# A helical minibinder against an HPr family protein

The target is an HPr family phosphocarrier protein from a Lentisphaerota bacterium, or possibly one domain of it.

Target sequence: MCFLREAVFLITEVKILNRLGLHARPAALVAQCAAKFEAAISLTAQSGEAADAKSILSLLMLGAPCGSVLTLEAQGCDEAEALQVLSGLFAGKFDED

Its binding site is largely helical, with A24, R25, A28, L29, A31 and Q32 on one side and the hydrophobic I56, L57, L60 and M61 on the other. H23, K54 and S55 lie in loops, and E49 in a strand. The binder has 90 residues and meets this surface with its first two helices.

Starting binder: HNKSIRYEKLRKALEALLEELRDLFDEDDEDEDEDEEDLEDIEEGNMEELIKELDRVLIAVMTNKNPDPAEIRKARKLVYKIIREIEKEQ

A model of the two together, with the target as the first chain:
């Protein structure tokens, strides 16, 4: 029964709003926050390139500048909370600007 | 091939990271040169293991208002070590 829910995961879009983009400090904040959740969490660029949101280097390799729209995906027992909290980081510009 | 493309992206990310780490420390350029040349303190490992260790150290450095200079130096040494591993694969 619960394994049929694996086809159901939460997806939302986030936008890079801070002027410097997804550089080391924002990437570290995302990874630190994502690590608190059990869910598998990924960010996908419009190019299709995906990053593990729990890895700073994976996030940095996206090279997402200000204005980028990324797909945030979470799958796990706390997926809804993970998306909500992480979306807040993007909306808050990682407390810079 | 795909491996080369991923290594190029990784290298660019690591080079940008070195610049951010320099800005955090805001000290002697000679310390940075020493970190590039003296990698003996870094435990040997394959590239995947070095990347995992760098991820851990970067969380400690980049999310702390007063990062430990020793952790900053460790991060720089790990970056240099990974770059050299990429060069071996090319």
């Amino acid at each position: 029964m619960c394994f049929l829910r694996e086809a159901v995961f939460l997806i939302t879009e986030v936008k890079i709003l801070n002027r410097l983009g997804l550089h080391a400090r924002p990437a570290a904040l995302v990874a630190q926050c994502a690590a608190k959740f059990e869910a598998a969490i990924s960010l996908t660029a419009q190019s299709g390139e995906a990053a593990d949101a729990k890895s700073i280097l994976s996030l940095l390799m996206l090279g997402a500048p200000c204005g980028s729209v990324l797909t945030l995906e979470a799958q796990g027992c706390d997926e809804a909370e993970a998306l909500q909290v992480l979306s807040g980081l993007f909306a808050g510009k990682f407390d810079e600007d | 091939h795909n491996k080369s493309i991923r290594y190029e992206k990784l290298r660019k990310a690591l080079e940008a990271l070195l610049e951010e780490l320099r800005d955090l420390f805001d000290e002697d350029d000679e310390d940075e040169d020493e970190d590039e040349e003296d990698l003996e303190d870094i435990e040997e490992g394959n590239m995947e293991e070095l990347i995992k260790e760098l991820d851990r150290v970067l969380i400690a450095v980049m999310t702390n208002k007063n990062p430990d200079p020793a952790e900053i130096r460790k991060a720089r040494k790990l970056v240099y070590k990974i770059i050299r591993e990429i060069e071996k694969e090319q």

All structures and binding outcomes described here are computational estimates, and none has been measured. Each step makes one or more replacements in the template, meaning the best design so far.

## Helix 2 and the target's S55–L57 segment

The first step is D55L. The binder's D55, in helix 2, packs and hydrogen-bonds with target S55 and also bonds to the backbone of I56 and L57. In this variant, the predicted interaction is greatly weakened. Leucine rests against target I56 and L57 but makes none of those hydrogen bonds, and binder L54 loses touch with L57. The likely cost is covering polar groups without giving them a partner.

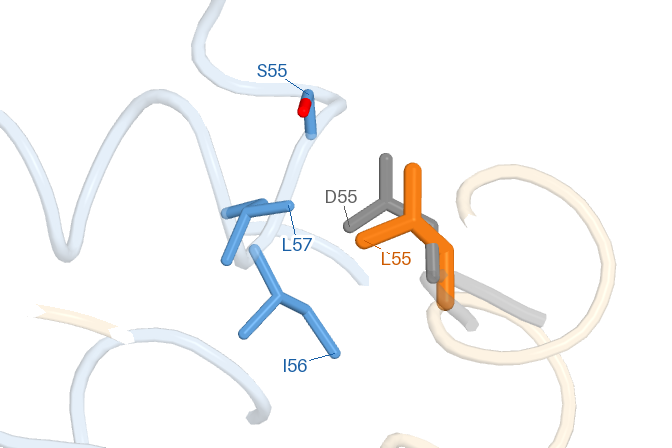
D55L beside target S55, I56 and L57, with the old side chain gray, the new one orange and target residues blue. These views use one predicted model apiece and draw its polar contacts as dashes; the text counts only contacts that most of the models share.

L54E/D55V alters the same aspartate together with binder L54, which packs against target L57. The variant is expected to associate far less readily than the template. E54 finds no stable contact, and V55 touches only target I56. Helix 1 gains some packing, but the lost hydrogen bonds and a charge near a hydrophobic surface probably outweigh it.

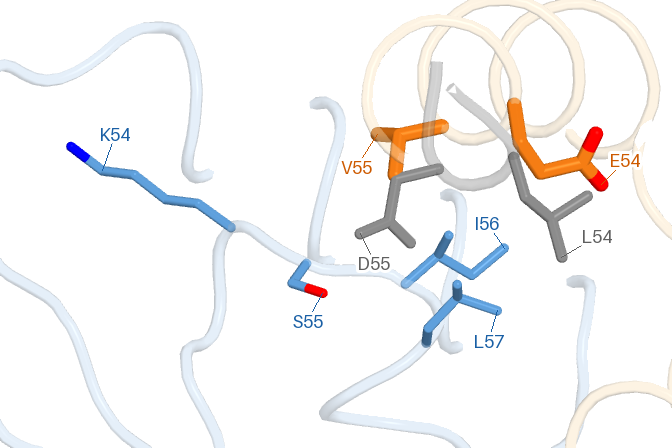
L54E/D55V with target K54, S55, I56 and L57.

## The edge at target H23 and A24

E20K/M62L involves both binding helices. Binder E20, in helix 1, packs on target H23 and A24, hydrogen-bonding to H23 and to the A24 backbone, while M62, in helix 2, lies against A24 and A28. If we introduce this pair, we see looser predicted binding. K20 has no lasting contact, and L62 keeps only target A28. Lysine cannot accept hydrogen bonds as glutamate does, which may explain the decline, although M62L could contribute.

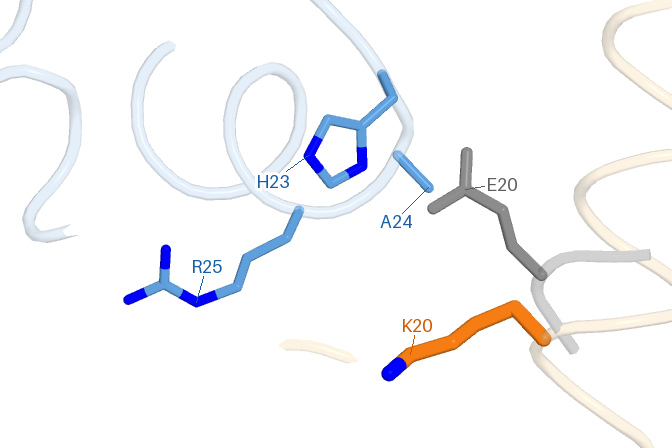
E20K near target H23, A24 and R25.

E20L/D55H replaces the binder's acidic contacts with both target H23–A24 and S55–L57. The modelled association is much weaker than in the template. L20 packs on target A24 and H55 on S55 and I56, but neither forms a hydrogen bond, and the bond from binder T63 to target Q32 also disappears. Packing alone seems a poor substitute for these polar contacts.

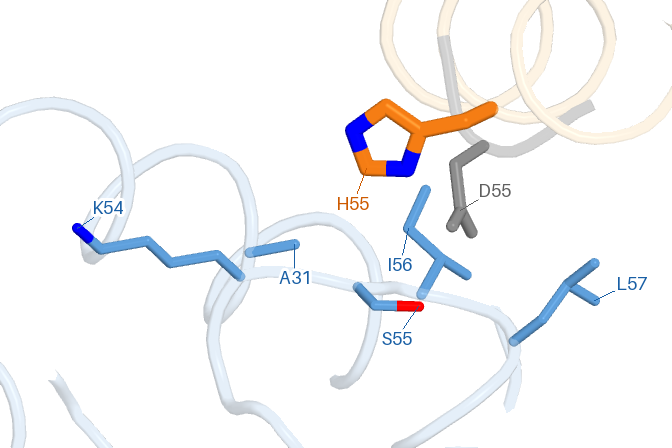
D55H with target A31, K54, S55, I56 and L57.

L14R/E20S changes the glutamate again, along with binder L14, a helix 1 residue resting on target L57. This variant is predicted to perform worse than the template. R14 makes no consistent contact, and S20 only grazes target A24. Serine is probably too short to do the work of glutamate, and arginine is ill suited to a leucine surface, but their effects cannot be separated.

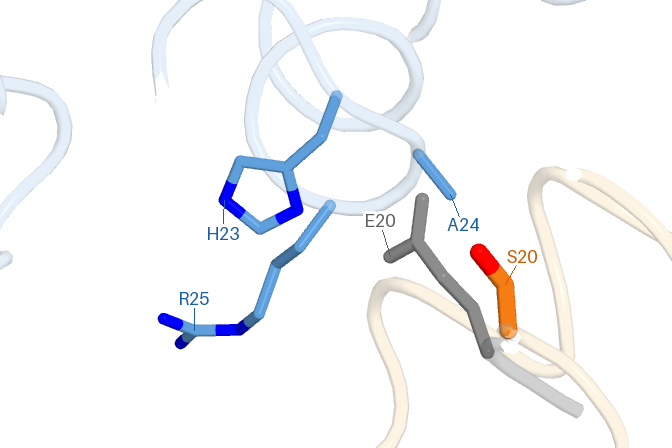
E20S near target H23, A24 and R25.

A13V/M62W enlarges binder A13, which faces target L60 and M61 from helix 1, and M62, which covers A24 and A28. Bearing these replacements, the binder has essentially unchanged predicted affinity. V13 keeps the same partners, W62 lies against target A24 and R25, and binder K9 gains a hydrogen bond to the M61 backbone. Both positions appear to accept these larger hydrophobic groups, without net benefit.

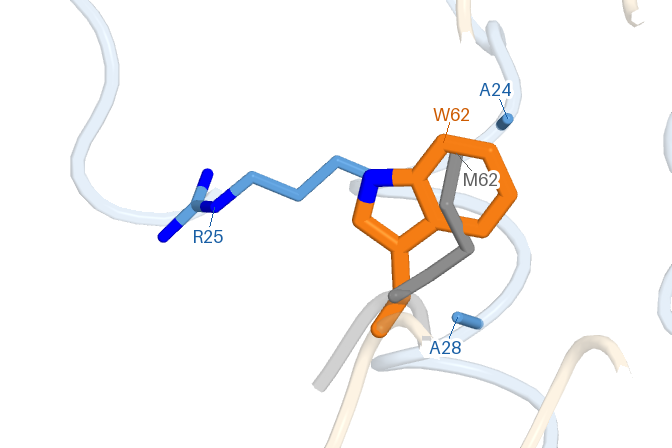
M62W with target A24, R25 and A28.

## The surface around target I56 and L57

D55R/I59A replaces the hydrogen-bonding aspartate and binder I59, which packs on target Q32 and I56 one helical turn away. The computed interaction is weakened. R55 touches target L57 without hydrogen bonding, and A59 has no dependable contact. Both losses may matter, and the template remains the starting design.

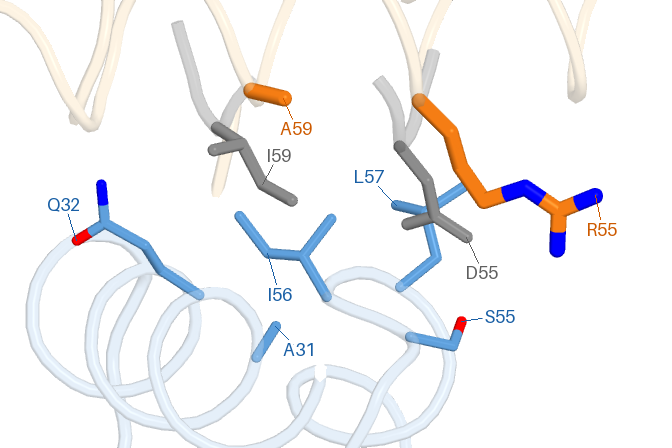
D55R/I59A with target A31, Q32, S55, I56 and L57.

A13S/L58R puts polar groups at binder A13, opposite target L60 and M61, and at L58, which meets I56 from helix 2. The variant is predicted to associate much less readily than the template, and its position on the target cannot be modelled reliably. No new contacts can therefore be read. Burying a long, charged arginine near target I56 is a plausible obstacle, though the serine may share responsibility.

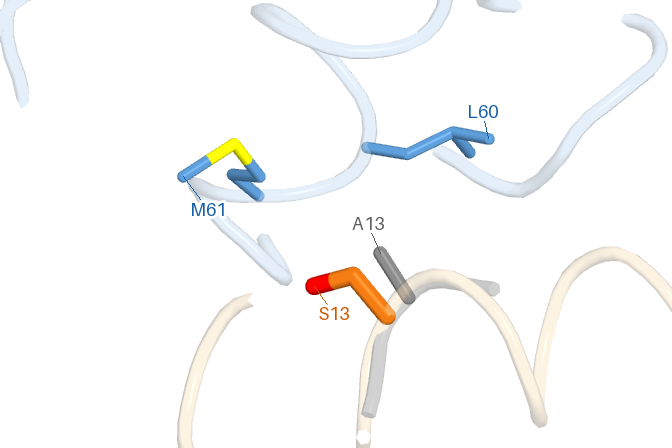
A13S near target L60 and M61, with the variant laid onto the earlier design's pose.

D55N exchanges the binder's carboxylate at target S55, I56 and L57 for an amide. With this replacement, we see tighter predicted binding, and the variant becomes the template. N55 hydrogen-bonds to the backbone of target K54 and I56 and packs on I56. Binder L10 gains target L57 and I59 gains A31, while A13 loses M61. Asparagine keeps the size of aspartate, can both donate and accept hydrogen bonds, and is less costly to shield from water. That may explain why it suits a position where leucine, valine, histidine and arginine made no such bonds.

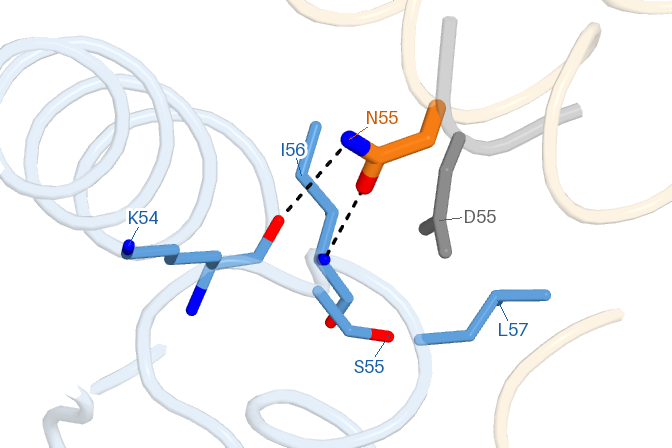
D55N with target K54, S55, I56 and L57.

R6Y/L58G, made on this asparagine template, changes binder R6, which lies against target M61 from helix 1, and L58, which packs on I56. The modelled association is stronger than in the template, so both replacements are carried forward with D55N. Y6 packs on target M61, G58 only brushes A28 and I56, and binder A13 regains M61, while N55 loses its packing on I56. An aromatic ring suits methionine, and glycine may let the helix sit closer, but neither replacement is tested alone.

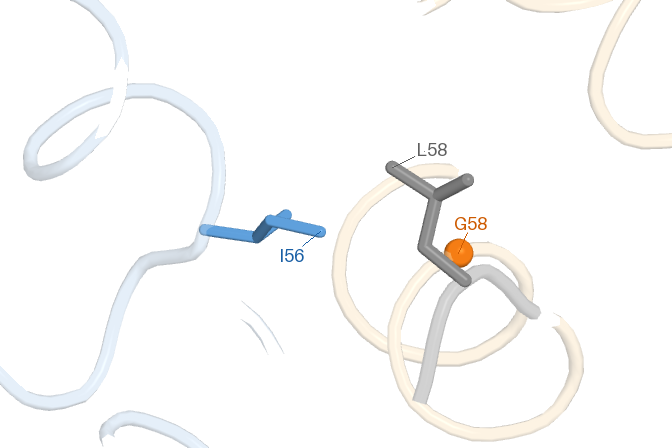
L58G beside target I56.

## Helix 1 and the periphery

K9T removes the salt bridge between binder K9, in helix 1, and target E49. The variant is expected to perform on par with the template and is not adopted. T9 packs on target M61 instead, and binder L10 loses L57. The salt bridge seems to add little, as is common for charge pairs exposed to water.

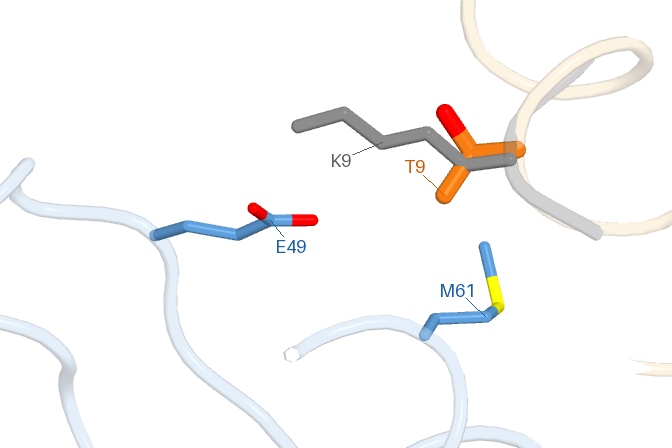
K9T with target E49 and M61.

I5R/K65P changes binder I5, in helix 1, and K65, in a loop, neither of which has a persistent contact with the target. Bearing both replacements, the binder is predicted to bind with about the same strength. The new residues also stay clear of the target, which probably accounts for the lack of effect.

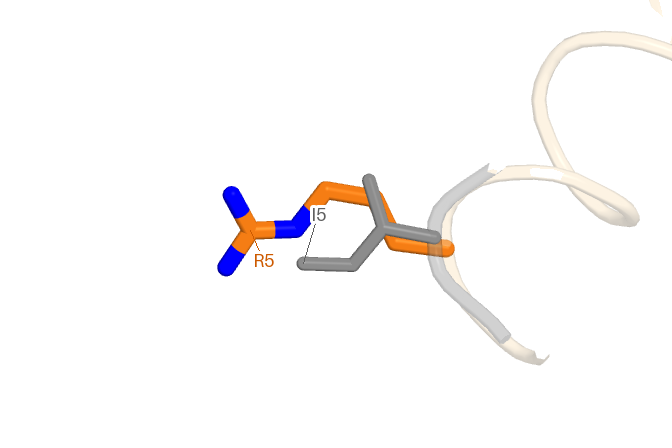
I5R, with no target residue close enough to be drawn.

I72A shortens a residue in the binder's third helix that has no regular target contact. The predicted interaction is preserved. A72 likewise stays off the interface, and although binder L17 loses its packing on target L60, this has no evident cost.

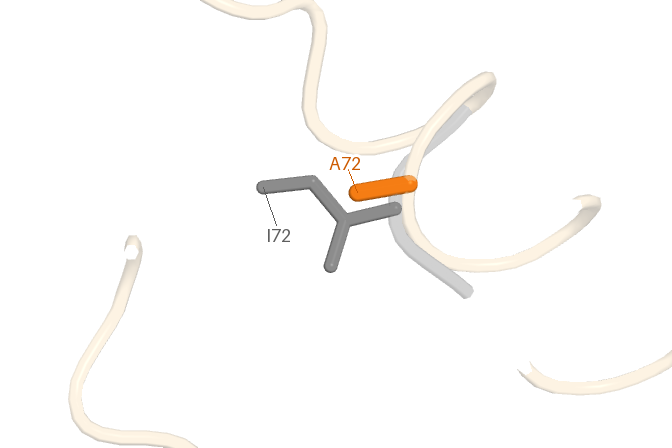
I72A, with no target residue near enough to show.

A13Y/L14W places aromatic rings at binder A13, which touches target L60 and M61, and L14, which touches L57. The variant is computed to associate far less readily than the template. Both rings keep those partners, and Y13 also reaches target G63, but binder Y6 loses M61 and L10 loses L57. The added bulk may prop helix 1 away from the surface, which the smaller valine at position 13 apparently did not do.

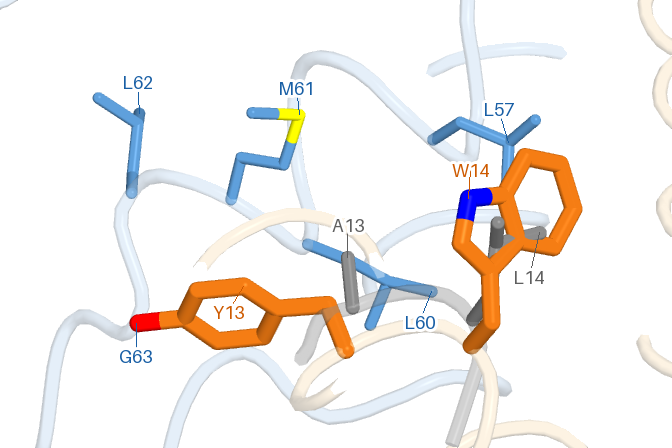
A13Y/L14W with target L57, L60, M61, L62 and G63.

## The flanks at target Q32 and E49

G58R/T63S changes two residues in helix 2. Binder G58 lightly touches target A28 and I56, while T63 packs on A28, L29 and Q32 and hydrogen-bonds to Q32. If we introduce the pair, predicted binding is far looser, and no trustworthy bound arrangement emerges. Both variants with arginine at position 58 behave this way, suggesting that it does not fit, although each carries a second replacement.

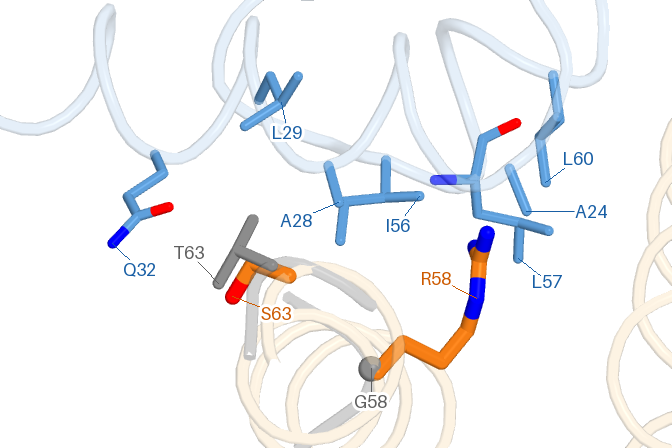
G58R/T63S with target A24, A28, L29, Q32, I56, L57 and L60.

T63A removes the binder's hydroxyl group that bonds to target Q32. The modelled association is about as strong as in the template. A63 still packs on target A28 and Q32, and binder N55 gains a hydrogen bond to S55, while L10 and I51 lose L57. The bond to Q32 thus appears dispensable, which points further toward arginine as the difficulty in the preceding step.

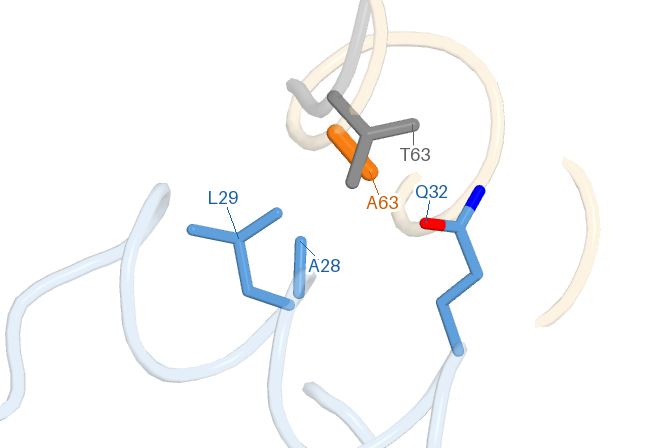
T63A with target A28, L29 and Q32.

K9L substitutes a hydrophobic residue for the binder lysine paired with target E49. Its predicted performance matches the template's. L9 makes only glancing contact with target M61, supporting the inference from K9T that the salt bridge is optional.

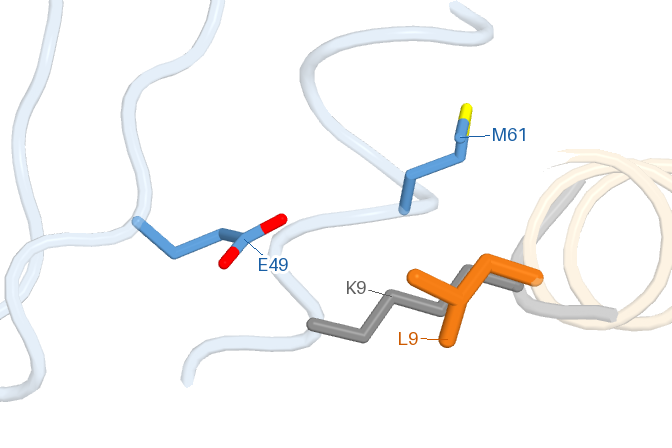
K9L with target E49 and M61.

I59T gives a smaller, polar side chain to binder I59, now packed against target A31, Q32 and I56. The binder's expected affinity is about unchanged. T59 contacts target A28, A31 and Q32, while binder N55 trades its bond to the K54 backbone for bonds to S55 and the L57 backbone. These may offset the loss of packing by binder L10 and I51 on target L57.

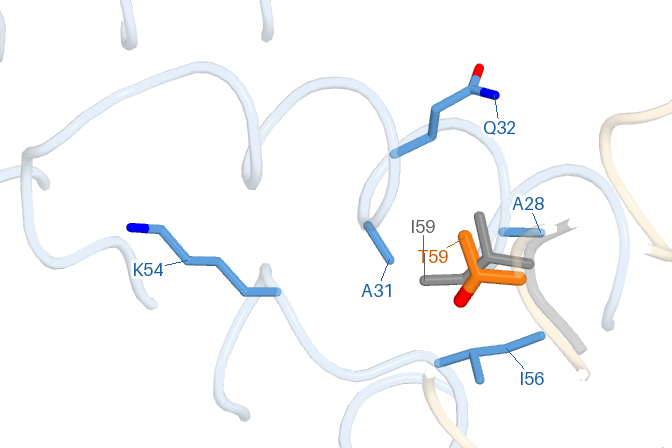
I59T with target A28, A31, Q32, K54 and I56.

K9T/I59T combines the threonine replacements, at the binder's contacts with target E49 and with A31, Q32 and I56. The computed interaction is again preserved. T9 meets target M61, T59 meets A28, A31 and Q32, and binder N55 again exchanges the K54 backbone for S55. The replacements seem as neutral together as apart, and the template is retained.

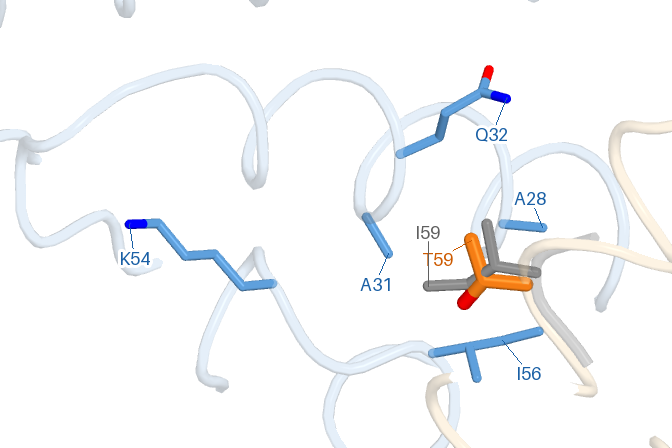
I59T in the double variant, with target A28, A31, Q32, K54 and I56.

## What the target wants from a binder

The best design is R6Y/D55N/L58G, which has a confidently modelled interface and is predicted to bind better than the starting design.

Final binder: HNKSIYYEKLRKALEALLEELRDLFDEDDEDEDEDEEDLEDIEEGNMEELIKELNRVGIAVMTNKNPDPAEIRKARKLVYKIIREIEKEQ

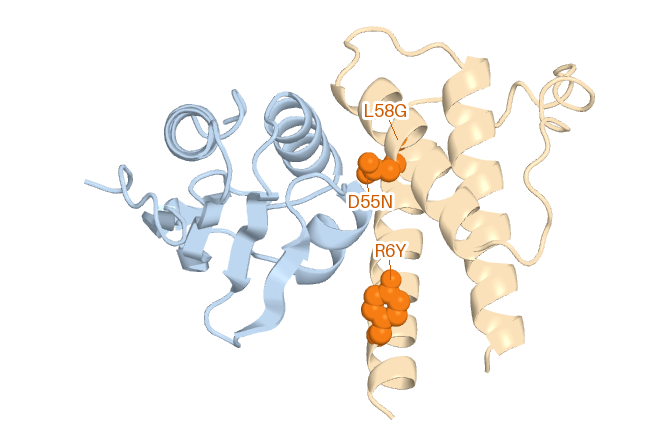
The whole final complex, with the target pale blue, the binder pale orange and side chains that differ from the start as orange spheres.

The predictions favor a hydrophobic face held between polar contacts. Binder Y6, L10, A13, L14 and L17 cover target L57, L60 and M61, with I51 and L54 also meeting L57, while I59, M62 and T63 cover the helix from target A24 to Q32. The clearest preference is at binder position 55, for a compact hydrogen-bonding side chain against the target backbone, with asparagine ahead of aspartate. Glutamate is favored at position 20, beside target H23 and A24, and glycine at 58 together with tyrosine at 6, though these preferences rest on paired replacements.

The predictions disfavor hydrophobic or bulky residues at binder position 55, arginine at 58, and large aromatics at both 13 and 14. Charges at 14 or 54 also appear only in variants with weaker predicted binding. There is more latitude at positions 9, 59, 62 and 63, and neither the salt bridge to target E49 nor the hydrogen bond to target Q32 appears necessary.